The binder covered a patch of the PTS sugar transporter subunit IIA from Marinococcus formed by a helical stretch and the loops beside it, where hydrophobic side chains lay among histidines, amides and acidic groups. Two of its helices and their connecting loop rested on this surface. Every structure and binding outcome described here was computed rather than measured.

Target sequence: MKFLPEEMINVQHPVSSPEEAIRAAGDLLEKEKTISSSYIQAMVEAYISQGAYFVLAPGVAVPHARPQDGALESAISFVQLEEPVVFGHSTNDPVTLVFGLSAASNDEHLHILQKLTMLLNDPSTIEHMKKAQNVEDIKKIIQRSGMKK

Starting binder: SKKAEAKEYISFFYNEIMRMPDYDDVVKAKKRLKEFIDEISEEYDVEIPDEFIKNLLDKIDKRIEELKQ

Backbone model:
């Protein structure tokens, strides 16, 4: 499992739509060979057909697809958006933090989600991630949380 | 509040389980949800209402019975 490796972190990323935000998170996963391009398309199609169901918390989205849609390795990527984006969630919009999630199995999917919620437990973590200026800022937040021991 | 946040994360996790098509995956995921509830309760220092937990587990059990077919 690749949990927020440096190569899968992008900070101050400009997008103009929820679809672009989803693709930005997926591109990081694909660049590192953890998904196929069909997985990115499946994530976008899930948004179009089902709406913003993957907006986990205020300002935080976790776009994902199913293992059979093209997940090659379990991983999570991170994109901090330069400007907040409205996904259409009833209570958690707008989104600034996008975690692209790939899982080789349904159990690994839940395991990664569980680790993410532990990372986000400290209320300052989301605020610090929103204010991050570079990848090193994100790495320090992750180290402080104990996620990458 | 931290309790409201924990319940929202638990509900999100539950919804992910209910999207799974396979009996074996849902059975395994139910066990993971119980572990997650214990872990988030401890980490967030909150007490999740027993009725909330029972409601979700009962719905998962109903889903498991449906998938046995």
């Amino acid at each position: 499992m690749k949990f927020l490796p440096e190569e899968m972190i992008n900070v101050q990323h400009p997008v103009s739509s929820p679809e672009e935000a989803i693709r930005a998170a997926g591109d990081l996963l694909e660049k590192e060979k953890t998904i196929s391009s069909s997985y990115i398309q499946a994530m976008v199609e899930a948004y179009i057909s089902q709406g913003a169901y993957f907006v986990l918390a205020p300002g935080v989205a976790v776009p994902h697809a199913r293992p059979q849609d093209g997940a090659l390795e379990s991983a999570i990527s991170f994109v901090q958006l330069e400007e907040p984006v409205v996904f259409g969630h009833s209570t958690n919009d707008p989104v600034t933090l996008v975690f692209g999630l790939s899982a080789a199995s349904n159990d690994e999917h839940l395991h990664i989600l569980q680790k993410l919620t532990m990372l986000l437990n400290d209320p300052s973590t989301i605020e610090h991630m929103k204010k991050a200026q570079n990848v090193e800022d994100i790495k320090k937040i992750i180290q402080r949380s104990g996620m990458k021991k | 509040s931290k309790k409201a946040e924990a319940k929202e994360y638990i509900s999100f996790f539950y919804n992910e389980i209910m999207r799974m098509p396979d009996y074996d995956d849902v059975v395994k995921a139910k066990k993971r949800l119980k572990e997650f509830i214990d872990e988030i309760s401890e980490e967030y220092d909150v007490e999740i209402p027993d009725e909330f937990i029972k409601n979700l587990l009962d719905k998962i059990d109903k889903r498991i019975e449906e998938l046995k077919q």

Each variant was built on the best design so far, the incumbent, and compared with it. All replacements were in the binder.

In the presence of D25L, R32N and I40L, predicted binding was greatly diminished. The binder's R32 had formed a salt bridge with target D107, hydrogen-bonded to Q114 and lain against L110 and H111, whereas the short, neutral asparagine only grazed L110. Leucine at 25 could not keep the hydrogen bond to target N106, while leucine at 40 still met target M118. The lost polar contacts plausibly mattered, though no replacement could be blamed individually.

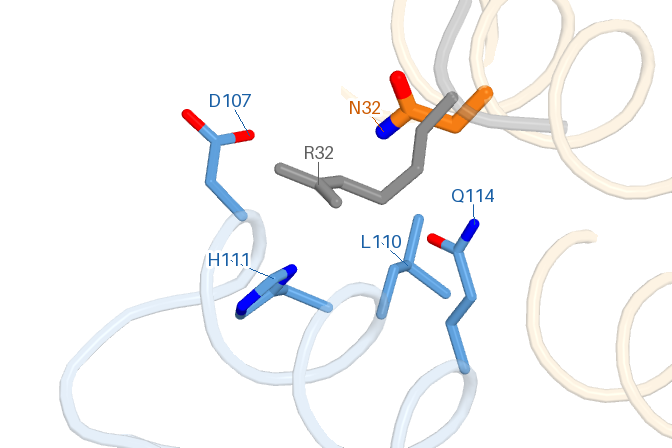
R32N beside target D107, L110, H111 and Q114, with the old side chain gray, the new one orange and target residues blue. Only one of the repeated predictions is pictured each time, with dashes for its possible hydrogen bonds; a bond that most other predictions lack is treated as absent in the text.

Under K2E, Y9M, M20W and K28E, the modelled affinity moved sharply downward. Position 2 lost its hydrogen bonds to target N121, and position 28 left target D107, which a glutamate would be expected to repel. Methionine at 9 gave up target A57 but reached L120 and N121, and tryptophan at 20 added target H109. Those new contacts apparently did not compensate.

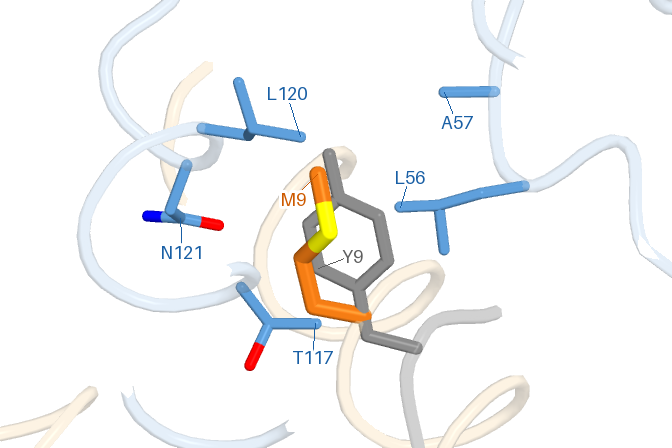
Y9M among target L56, A57, T117, L120 and N121.

The variant carrying Y9N, K28I, F36L and E43Q had a far looser predicted grip. The binder's Y9 ring had covered target L56, A57 and T117, of which asparagine merely brushed the last. Leucine at 36 kept target Q114 but lost T117 and M118. Position 28 drew back from target D107, and position 43 lost its hydrogen bond to target N121. Removing two rings together may have left too much surface uncovered.

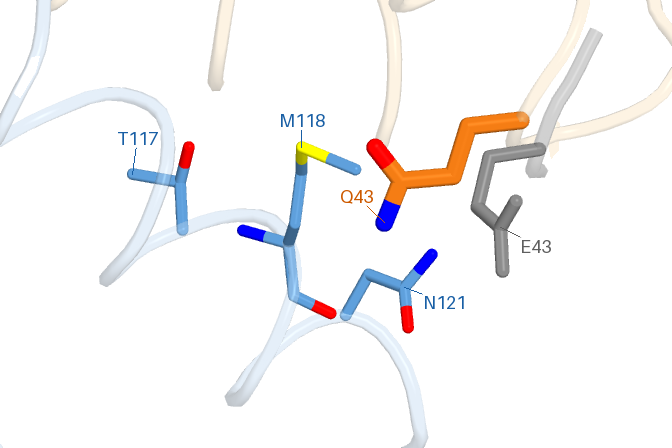
E43Q beside target T117, M118 and N121.

Computed affinity decreased following F13Y alone. Both rings, in the binder's first helix, rested on target L110, but the binder's R32 lost its contact with target H111 and its hydrogen bond to Q114. The added hydroxyl may have disturbed that neighbor in this particular background.

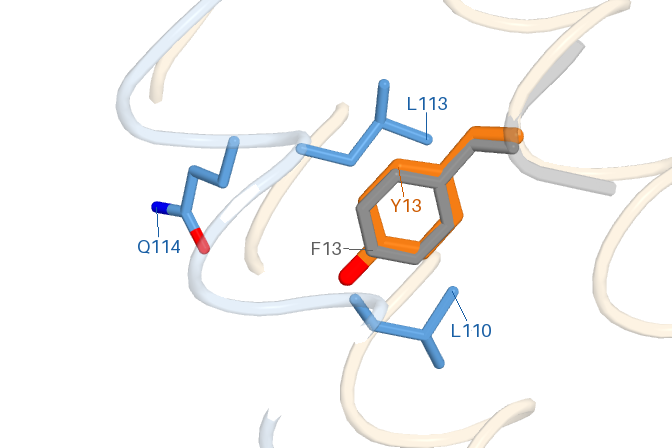
F13Y near target L110, L113 and Q114.

With E16D, binding appeared greatly diminished in the prediction. Aspartate kept the glutamate's hydrogen bonds to target H64 and H109, yet the binder's F36 and I40 came away from target M118. A side chain one carbon shorter may have reached the histidines only by shifting the binder, at a cost elsewhere.

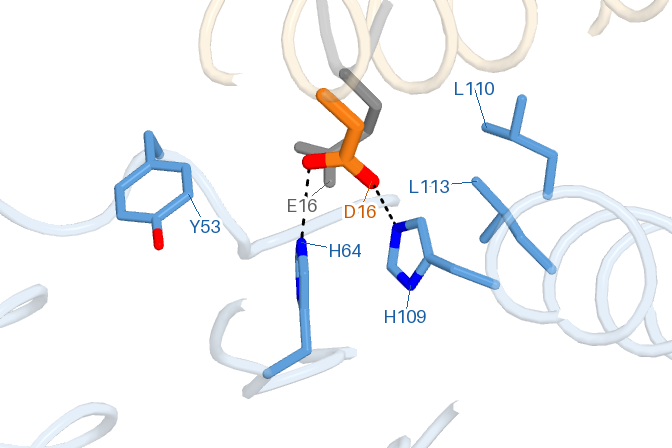
E16D with target H64 and H109 and nearby Y53, L110 and L113.

Under R19S, predicted affinity moved downward. The arginine, at the end of the first helix, had hydrogen-bonded to target Q50 and lain against Y53. Serine made no lasting contact, which suggested that this edge of the site called for a long side chain.

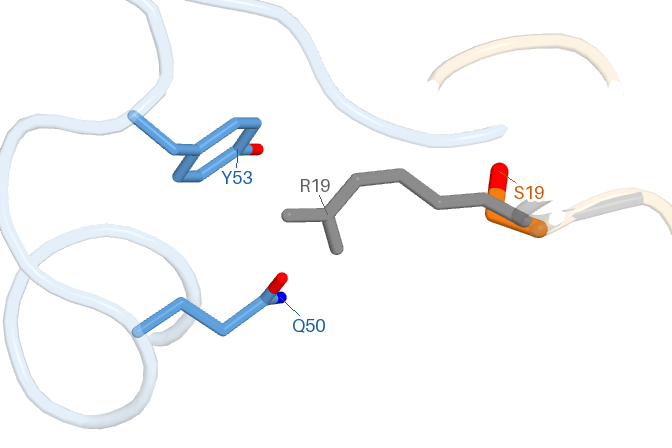
R19S beside target Q50 and Y53.

The modelled grip of the Y9E, R19E and D25Y variant was far looser, and no reliable binding arrangement emerged. Its contacts therefore could not be read. One possible cause was the charge placed where the binder's Y9 had covered the nonpolar target residues L56 and A57, but the partners of target Q50 and N106 had changed too.

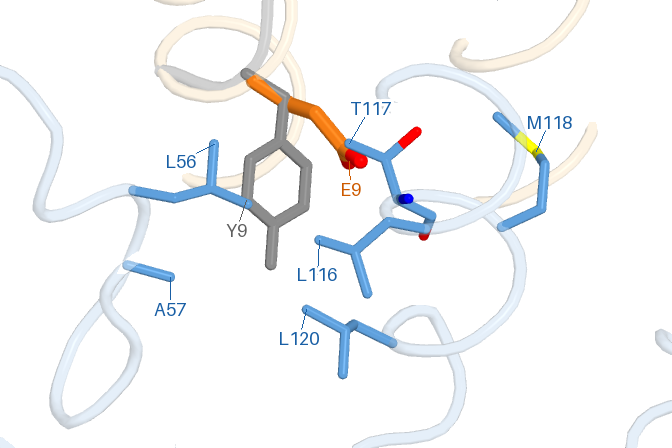
Y9E near target L56, A57 and T117, with the variant laid onto the earlier design's pose.

Following I40L alone, predicted affinity increased. Leucine, in the second helix, lay against target M118 as isoleucine had. Elsewhere, the binder's F13 reached target Q114 and its Y44 bonded to the backbone of target N121, while its K2 lost both bonds to that asparagine. Moving the side chain's branch outward may have eased the fit, though the contacts gave no clear explanation. This variant became the incumbent, showing that the earlier combination had concealed a useful replacement.

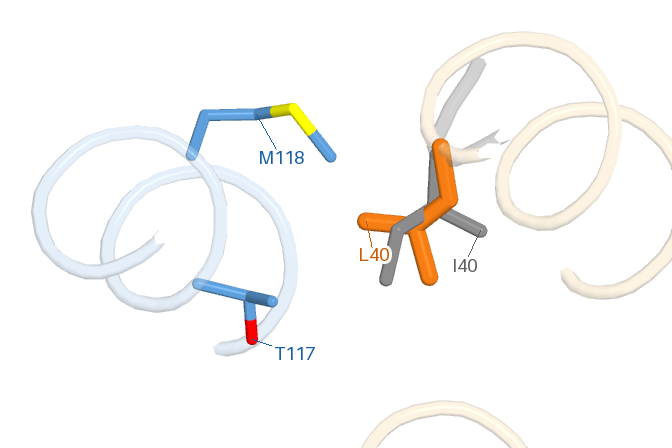
I40L beside target T117 and M118.

In the presence of F12V, K28E, R32Y and L40A, computed binding was greatly diminished, and the binder could not be placed with confidence. Its F12 had covered target F54, L56 and L113, its L40 had met target M118, and its K28 and R32 had offered positive charge to target D107. Shrinking two hydrophobic side chains while removing that charge probably cost too much at once.

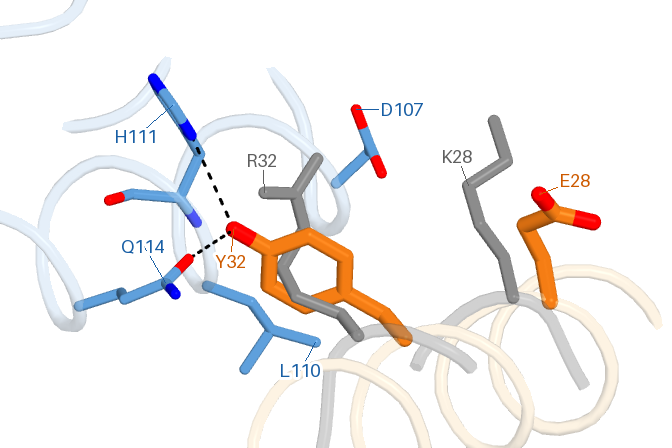
R32Y and K28E near target D107, L110, H111 and Q114.

Under E43Q alone, modelled affinity hardly moved. Glutamate had rested on target N121, whereas glutamine only skimmed M118. The negative charge here seemed dispensable, but with no gain the incumbent stayed.

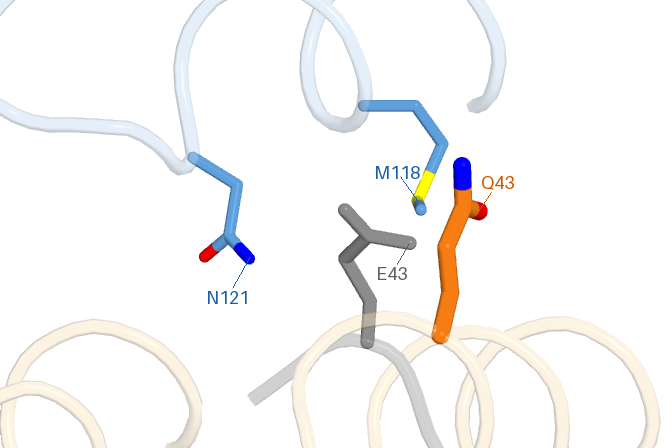
E43Q beside target M118 and N121.

The R19E, K28R, E43A and Y44F variant had a looser predicted grip. Arginine at 28 still met target D107, but glutamate at 19 left target Y53, echoing the serine tried there. Alanine at 43 scarcely reached target N121, and phenylalanine at 44 lacked the hydroxyl to bond to its backbone. The loss at 19 was a plausible contributor, though it was not isolated.

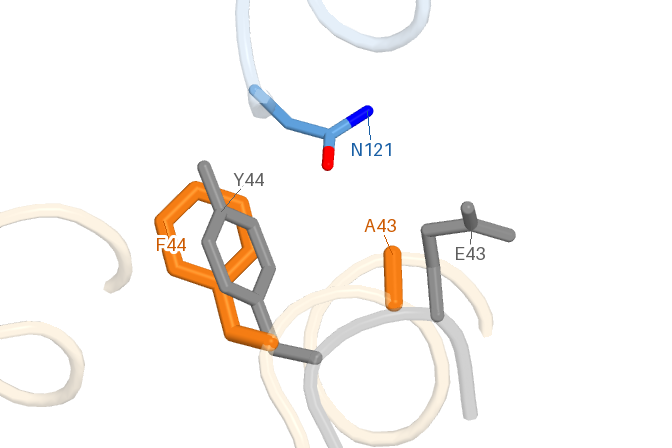
Y44F and E43A beside target N121.

Computed affinity increased following E5L, Y9F, M20F and Y44A, and all four were carried forward. Glutamate at 5 had only grazed the target, whereas leucine settled against its N121, D122, P123 and I126. Phenylalanine at 9 kept target L56 and T117 and added L120 and N121, and phenylalanine at 20 preserved the contacts with target N106 and L110. Alanine at 44 gave up the hydrogen bond to target N121. Broader hydrophobic coverage by the first helix may have outweighed that loss.

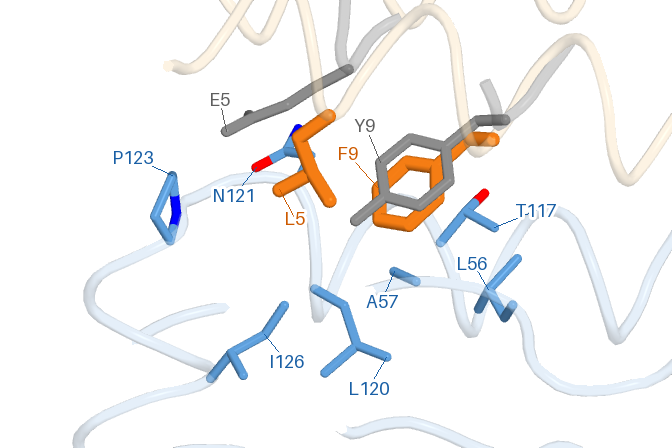
Y9F and E5L among target L56, T117, L120, N121, P123 and I126.

With F13Y, A29G and E43Q, predicted binding appeared enhanced, giving a new incumbent. Tyrosine at 13 met target L110, L113 and Q114 just as phenylalanine had, and position 29 remained marginal to the interface. Glutamine at 43 now hydrogen-bonded to target N121 and the backbone of M118, perhaps using room vacated by the binder's Y44. Since F13Y had been unfavorable alone and E43Q neutral, the gain could have reflected the changed background, the glycine or the combination.

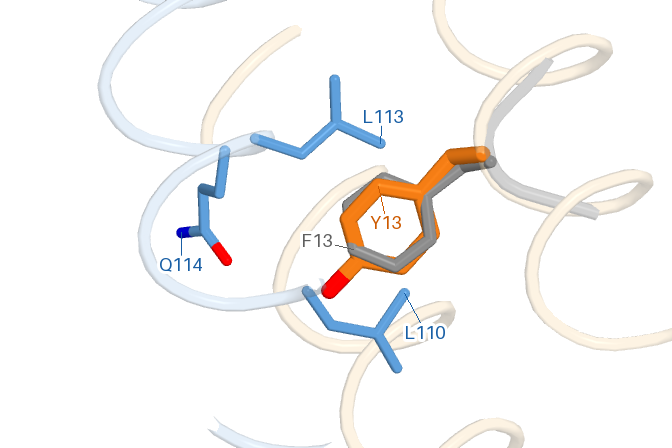
F13Y against target L110, L113 and Q114.

Under Y23P, F36L and K68S, modelled affinity stayed about level, and the incumbent was retained. Positions 23 and 68 had no lasting contact with the target before or after. Leucine at 36 lost target T117 but kept Q114, suggesting that a ring there was not essential.

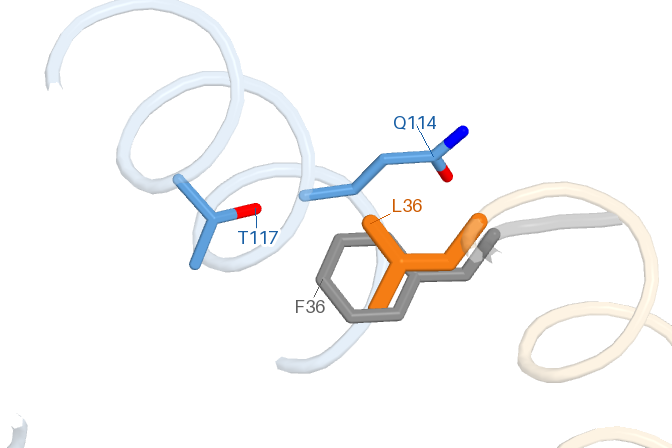
F36L beside target Q114 and T117.

The predicted grip of the Y13K, E16Y, E39K and Q43S variant was far looser. Tyrosine at 16 lost the hydrogen bonds to target H64 and H109, reaching instead toward P67, A103 and S105, while lysine at 13 bonded to target H109. Positions 39 and 43 lost their bonds to target Q114, M118 and N121. The binder shifted, pulling its L5 off target N121, D122 and P123. The new contacts seemingly came at the price of a better overall fit.

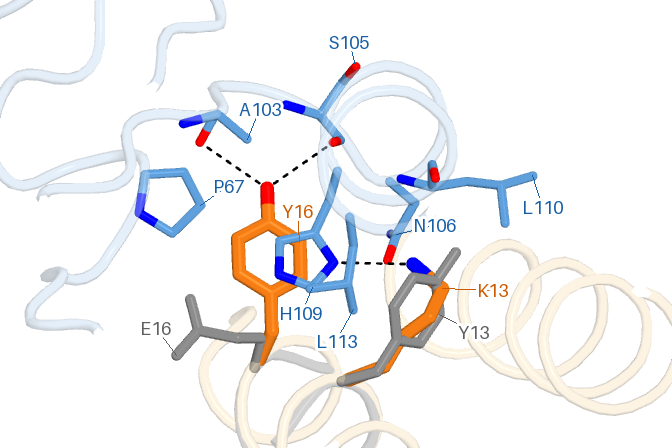
E16Y and Y13K near target P67, A103, S105, H109 and L110, with the old binder laid onto the new pose.

Following S11K, R32K and F36H, computed affinity was roughly maintained, and none was adopted. Lysine at 32 preserved the salt bridge to target D107, suggesting that charge and reach mattered more than arginine itself. Histidine at 36 hydrogen-bonded to target T117 and touched Q114 and M118, while position 11 stayed clear of the target.

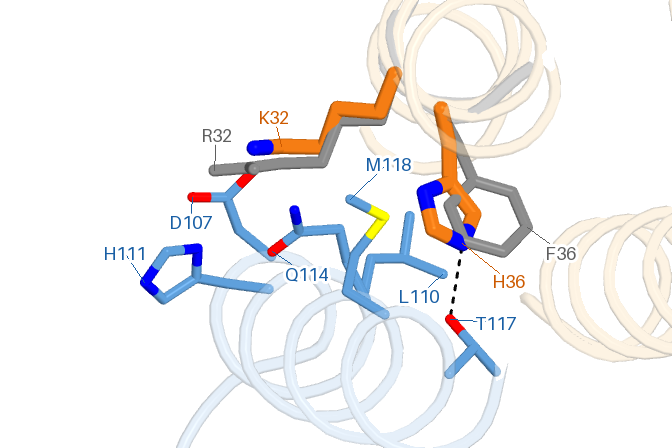
F36H and R32K near target D107, L110, Q114, T117 and M118.

The best design overall carried E5L, Y9F, F13Y, M20F, A29G, I40L, E43Q and Y44A. It was predicted to bind far better than the starting binder, with a confidently modelled interface.

Final binder: SKKALAKEFISFYYNEIMRFPDYDDVVKGKKRLKEFIDELSEQADVEIPDEFIKNLLDKIDKRIEELKQ

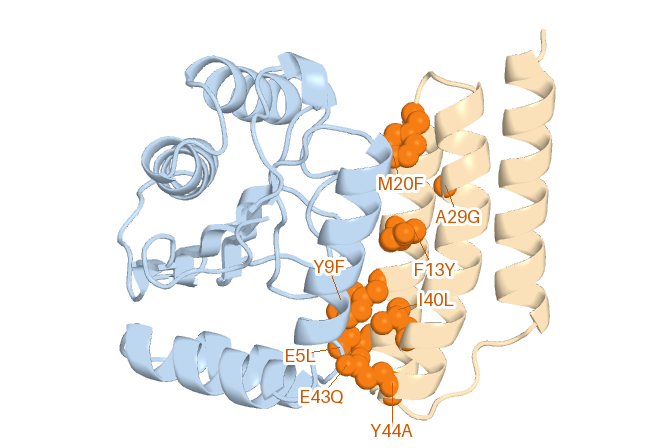
The final complex, with the target pale blue, the binder pale orange and side chains that differ from the start as orange spheres.

For this target, the predictions favored a hydrophobic binder face held in place by well-positioned polar groups. That face comprised leucine at 5 by target P123 and I126, rings at 9 and 12 over target L56, rings at 13 and 20 on target L110, and leucine at 40 on target M118. Around it, they favored glutamate rather than aspartate at 16 for target H64 and H109, arginine at 19 for target Q50 and Y53, and a long, positive side chain at 32 for target D107. Hydrogen bonds from binder D25, E39 and Q43 to target N106, Q114 and N121, respectively, completed the interface, while position 36 tolerated several side chains.

The predictions disfavored changing the reach of position 16, shortening 19, placing small polar or charged groups at 9, and putting negative charge near target D107. Several of these preferences came from combined replacements and remained inferences, and a replacement's predicted value could depend on its neighbors.